# Variants of a minibinder against a putative pre-16S rRNA nuclease

The target was a bacterial putative pre-16S rRNA nuclease.

Target sequence: MRILAVDYGRRRVGLAVSDELGFAASGLPTVRADSRSSAIDSVAQVASNVGAAALIVGLPLNMDGSRGPMAEAAASFADALSCATGLPVRLWDERLTTVAARRTMRETGLRDRDKEGTLDRLAAVLLLNSYLQAQESAEP

Starting binder sequence: EEFFDRMFRLFDQQLDNLFSQIDAAANSDDEEDGERLERLVDQAEAALRSERAFRRLYRFYRRYFQ

All structures and effects on binding were predicted by computer, not measured at the bench.

## 1. Phe19→Tyr

Phe19→Tyr left predicted affinity about the same, so the starting design remained the reference. In the binder's first helix, Phe19 had rested against target Ala101 and Leu126. Tyrosine, which adds a hydroxyl to the ring, lay against target Ala100 and Ala101 instead, apparently an even trade.

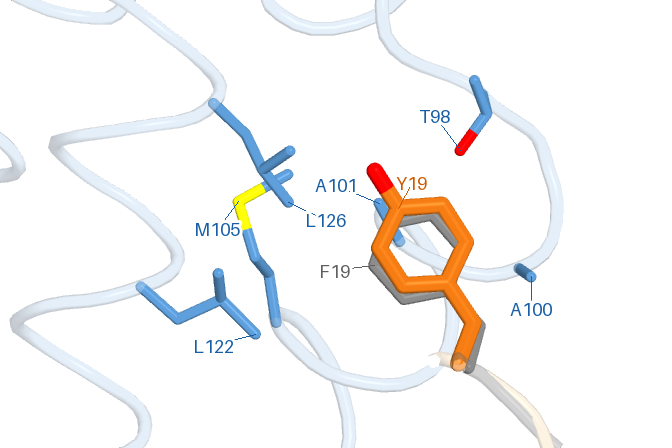
Phe19→Tyr, with the old side chain in gray, the new one in orange and target residues, including Ala100, Ala101 and Leu126, in blue. Each close-up shows one of several predicted models, with close polar atoms joined by dashes; the text follows the consensus of the predictions, so the two can differ.

## 2. Phe19→Leu + Val41→Leu

Predicted affinity decreased with Phe19→Leu + Val41→Leu. Leu19 still touched target Ala101 but no longer reached Leu126, while Leu41, in the second helix, kept valine's contacts with target Thr118 and Leu122. Losing the aromatic ring may have loosened the packing, although neither change was tested alone.

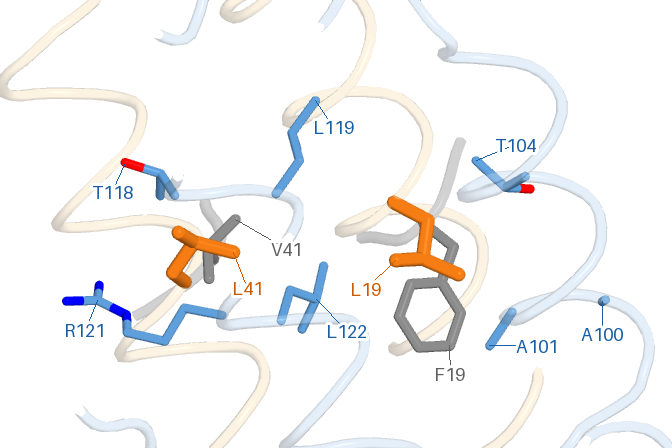
Phe19→Leu + Val41→Leu, with target Ala101, Thr118 and Leu122.

## 3. Val41→Gln

Val41→Gln was predicted to diminish binding. Valine had fitted against target Thr118 and Leu122, where a longer, polar side chain is plausibly a poor match. The variant could not be placed reliably on the target, so its contacts were unknown.

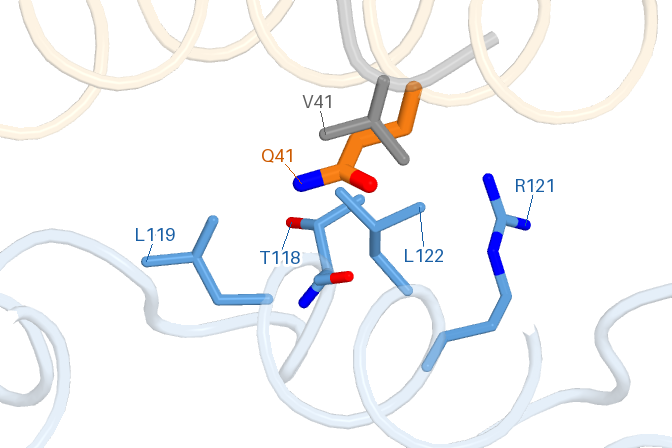
Val41→Gln, with target Thr118, Leu119, Arg121 and Leu122.

## 4. Glu45→Gln + Glu51→Pro

The pair Glu45→Gln + Glu51→Pro was predicted to be harmful. Neutral Gln45 stayed against target Val125, touched Ser26 and hydrogen-bonded to the backbone of Gly27, but gave up the salt bridge to target Arg121. Binder Glu51 had only grazed target Gln133, and proline made no lasting contact. The lost charge pair or a proline distorting the second helix could each be responsible.

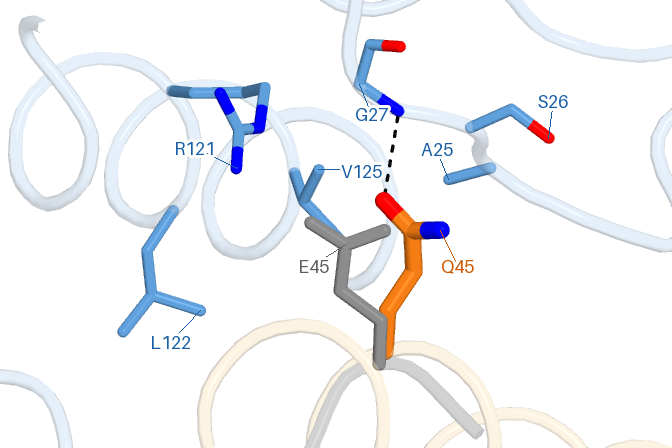
Glu45→Gln, with target Ser26, Gly27, Arg121 and Val125.

## 5. Leu37→Phe + Arg52→Asn

With Leu37→Phe + Arg52→Asn, predicted affinity decreased. From the second helix, Arg52 had hydrogen-bonded to the target backbone at Gly22 and Phe23, lain along Asn129 and Leu132, and paired with Glu136. The much shorter asparagine managed only a hydrogen bond to target Asn129. Binder Phe37 kept target Leu119 and exchanged Asp114 for Thr118. The loss of arginine's network seemed the likelier cause, though it was not isolated.

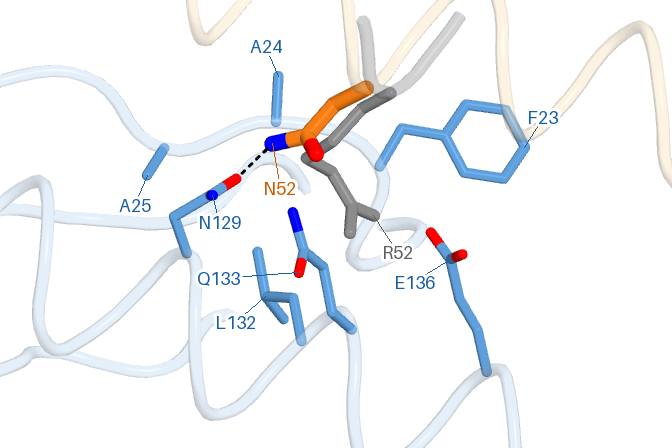
Arg52→Asn, with target Phe23, Asn129, Leu132 and Glu136.

## 6. Asn27→Arg

Asn27→Arg was predicted to boost binding, and this variant became the reference. At the end of the first helix, asparagine had hydrogen-bonded to target Arg111. Arginine instead formed a salt bridge with target Glu107, lay against Leu110 and made a backbone hydrogen bond to Arg113. Its long hydrocarbon stem and charged tip probably suited a surface with a leucine beside an acid. Packing also extended elsewhere, with binder Ile22, Ala26 and Leu37 meeting target Leu122, Leu110 and Thr118, respectively, although binder Leu48 left target Leu126.

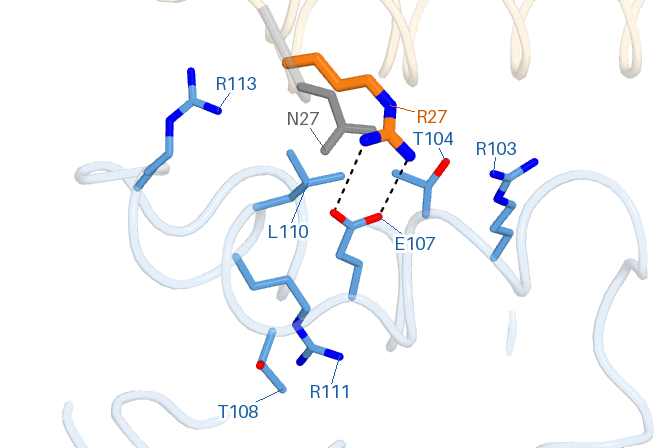
Asn27→Arg, with target Glu107, Leu110, Arg111 and Arg113.

## 7. Asp16→Gln + Arg59→Gln

Asp16→Gln + Arg59→Gln was predicted to be harmless and was not carried forward. Binder position 16 only brushed target Ala100 with either residue. Gln59, late in the second helix, lost arginine's hydrogen bond to the backbone of target Glu136 and its salt bridge with Glu139. These contacts probably contributed little, as is common for polar pairs at the edge of an interface.

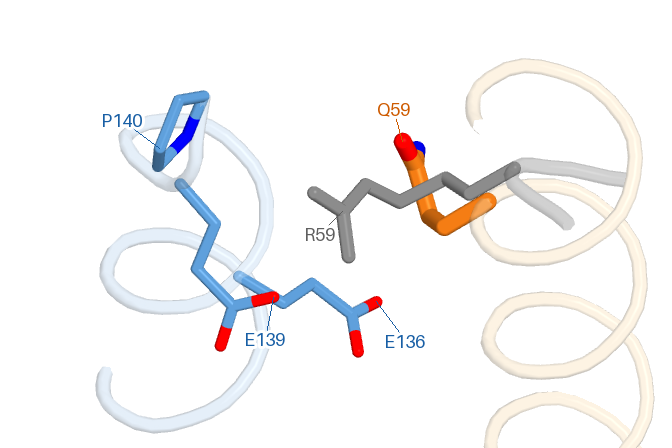
Arg59→Gln, with target Glu136, Glu139 and Pro140.

## 8. Asp23→Asn + Arg52→Trp

Predicted affinity fell below that of the reference with Asp23→Asn + Arg52→Trp. Tryptophan lay against target Phe23, Leu132, Gln133 and Glu136 and still bonded to the Phe23 backbone, but lost the Gly22 hydrogen bond and the Glu136 salt bridge. This suggested that bulk could not replace arginine's charge and hydrogen-bond donors. However, binder Asn23 also lost aspartate's hydrogen bond to target Thr104, so the cost may have been shared.

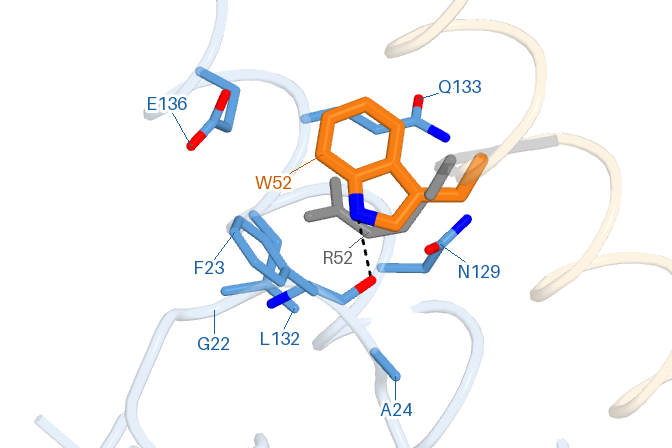
Arg52→Trp, with target Gly22, Phe23, Leu132, Gln133 and Glu136.

## 9. Asp42→Lys

The charge reversal Asp42→Lys made little difference to predicted affinity, and the reference stood. Aspartate's salt bridge from the second helix to target Arg121 gave way to a glancing contact, and binder Glu45 lost its hydrogen bond to the backbone of target Gly27. Glu45 also paired with target Arg121, which may have made Asp42 dispensable.

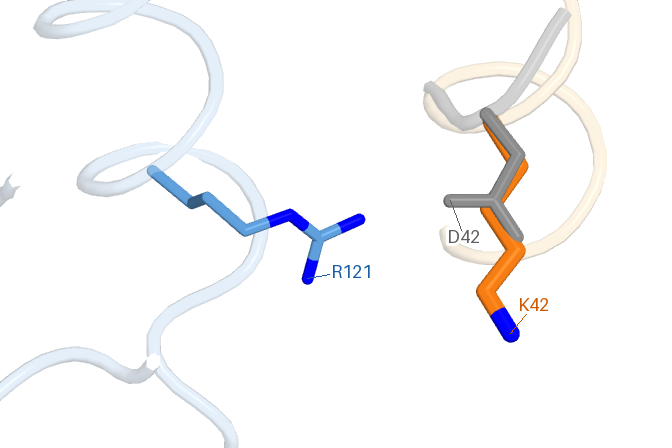
Asp42→Lys, with target Arg121.

## 10. Ser50→Ala

Ser50→Ala was predicted to be neutral and was not kept. Neither side chain made a persistent contact with the target from this second-helix position, so removing the hydroxyl presumably took nothing from the interface.

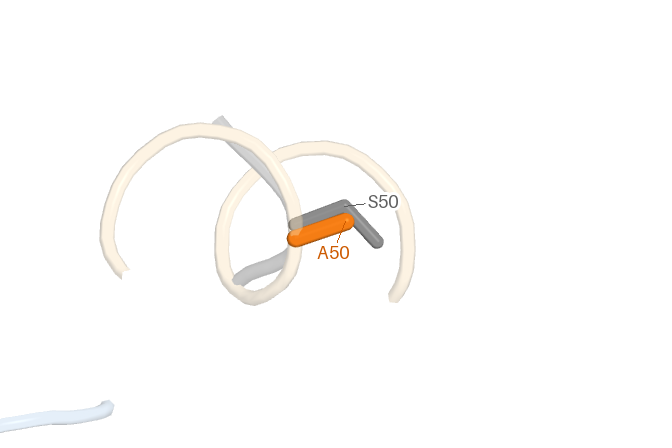
Ser50→Ala, with no target residue near enough to be drawn.

## 11. Arg27→Met + Arg52→Leu

Together, Arg27→Met + Arg52→Leu were predicted to diminish binding. Met27 preserved the contact with target Leu110 and the backbone bond to Arg113 but could not pair with Glu107. Leu52 touched target Leu132 and Gln133 without any of arginine's polar bonds. Hydrogen bonds from binder Asp23 and Ser28 also disappeared. Nonpolar packing alone seemed insufficient at one or both of the changed positions.

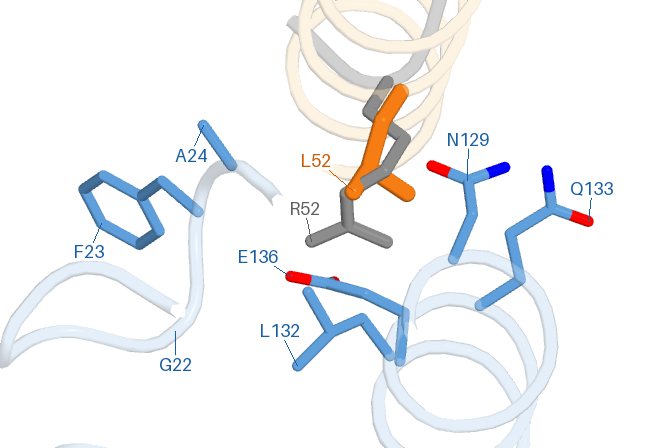
Arg52→Leu, with target Phe23, Leu132, Gln133 and Glu136.

## 12. Arg27→Pro + Asp29→Glu

Arg27→Pro + Asp29→Glu decreased predicted affinity. Proline stayed against target Leu110 but lacked the salt bridge to Glu107. In the binder's connecting loop, Asp29 had paired with target Arg113, whereas the longer glutamate hardly met it, and binder Ser28 lost its backbone bond to the same residue. Weaker polar anchoring around this turn was a plausible cause.

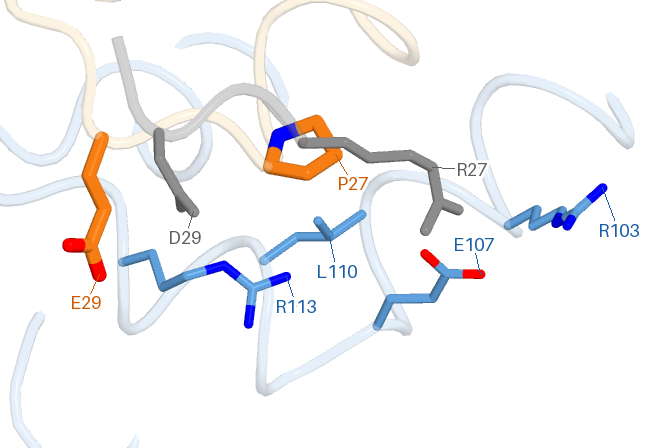
Arg27→Pro + Asp29→Glu, with target Glu107, Leu110 and Arg113.

## 13. Arg27→Val + Ala44→Pro

Arg27→Val + Ala44→Pro was predicted to be very harmful. No reliable bound arrangement emerged, so any explanation rested on general chemistry. Valine cannot form a salt bridge with target Glu107. Binder Ala44 had only skimmed target Leu122, but proline there could have kinked the second helix between the interface residues Val41 and Glu45.

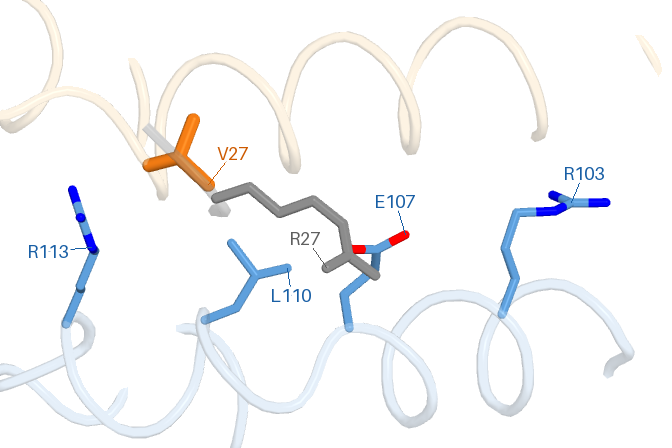
Arg27→Val, with target Glu107, Leu110 and Arg113.

## 14. Ala44→Leu

Predicted affinity decreased with Ala44→Leu. Leucine made fuller contact with target Leu122 than alanine had, and some packing was gained elsewhere. However, binder Arg27 and Ser28 lost their backbone bonds to target Arg113, and binder Arg52 left target Asn129. The larger side chain may have shifted how the binder sat, at a cost greater than the local gain.

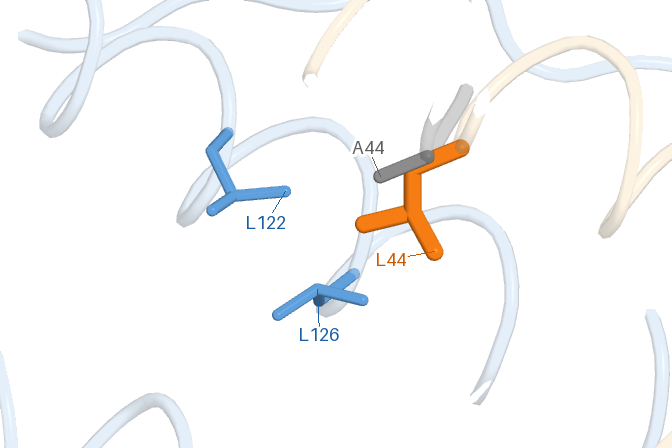
Ala44→Leu, with target Leu122 and Leu126.

## 15. Glu45→Arg

Glu45→Arg was predicted to diminish binding sharply. Glutamate had paired with target Arg121, hydrogen-bonded to the backbone of target Gly27 and rested on Val125. The variant's position on the target was too uncertain to assign contacts, but replacing attraction to Arg121 with repulsion was a likely cause.

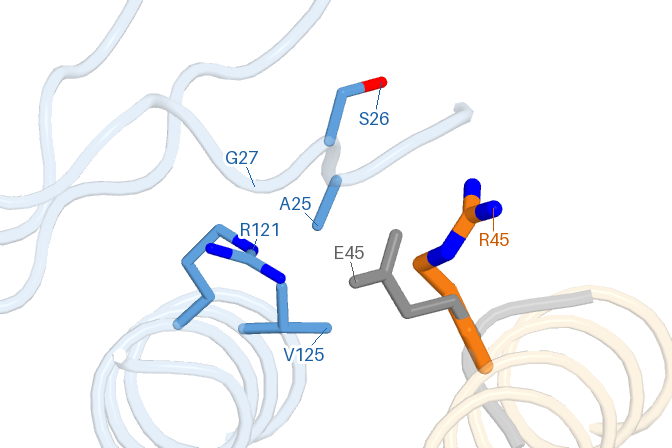
Glu45→Arg, with target Gly27, Arg121 and Val125.

## 16. Glu1→Ser + Phe19→Tyr

Predicted affinity increased greatly with Glu1→Ser + Phe19→Tyr, and this variant became the reference. The binder's first residue had no stable target contact before or after. Tyr19 kept phenylalanine's contacts with target Ala101 and Leu126 and lost those with Thr98 and Ala100. The contacts did not explain the gain. Tyrosine alone had been neutral in the starting design, which lacked Arg27, and serine was never tested alone, so neither change could be given the credit.

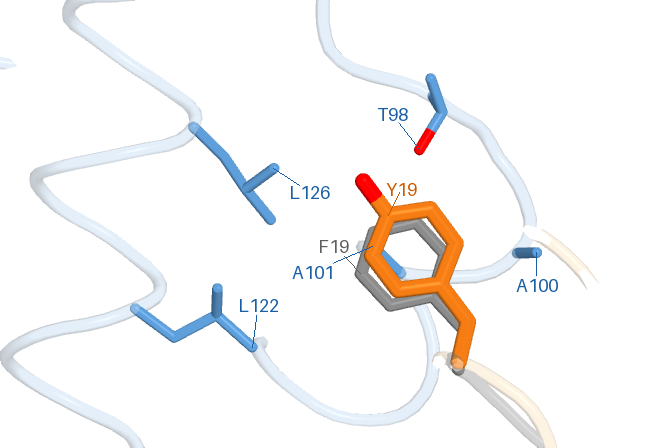
Phe19→Tyr, with target Thr98, Ala100, Ala101 and Leu126.

## 17. Asp29→Gly

Asp29→Gly was predicted to be harmless, and the reference was retained. Glycine removed the salt bridge from the binder's loop to target Arg113 and put no lasting contact in its place. That charge pair therefore seemed dispensable, which pointed to Arg27→Pro as the likelier problem in variant 12.

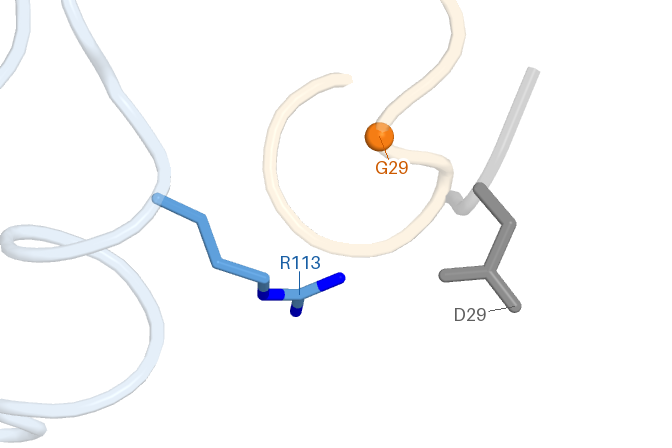
Asp29→Gly, with target Arg113.

## Final design

The best design was variant 16, which carried Glu1→Ser + Phe19→Tyr + Asn27→Arg. Its predicted affinity was far higher than that of the starting design, and its interface was modelled with confidence.

Final binder sequence: SEFFDRMFRLFDQQLDNLYSQIDAAARSDDEEDGERLERLVDQAEAALRSERAFRRLYRFYRRYFQ

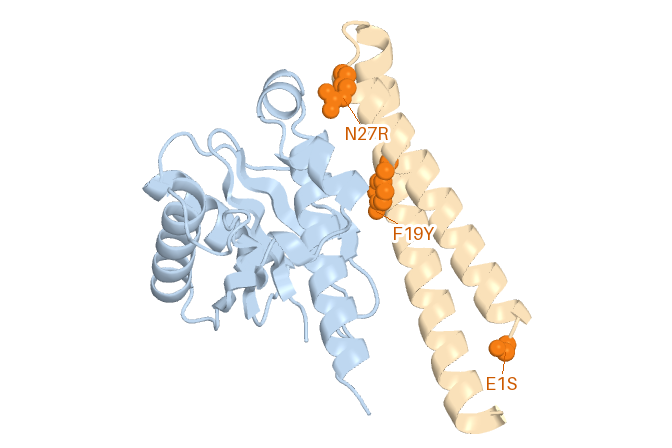
The whole final complex, with the target in pale blue, the binder in pale orange and side chains that differ from the start as orange spheres.

## What the predictions favored

The predictions favored charged side chains that also packed against the target. The clearest cases were binder Arg27, beside target Glu107 and Leu110, and binder Glu45, beside target Arg121 and Val125. Binder Arg52, linking the target's Gly22 and Phe23 backbone to Glu136, also appeared important, although it was only ever replaced alongside another change.

Among the packing positions, the predictions favored an aromatic ring at binder position 19 (tyrosine in the best design, together with Ser1) against target Ala101 and Leu126. Near target Leu122, they favored compact nonpolar residues, the binder's Val41 and Ala44. Salt bridges from binder Asp29, Asp42 and Arg59 could be lost with little predicted cost.

The binder changes to avoid, on these predictions, were a positive charge at 45, a long polar residue at 41, extra bulk at 44 and, less certainly, loss of arginine at 27 or 52 or a proline within either helix.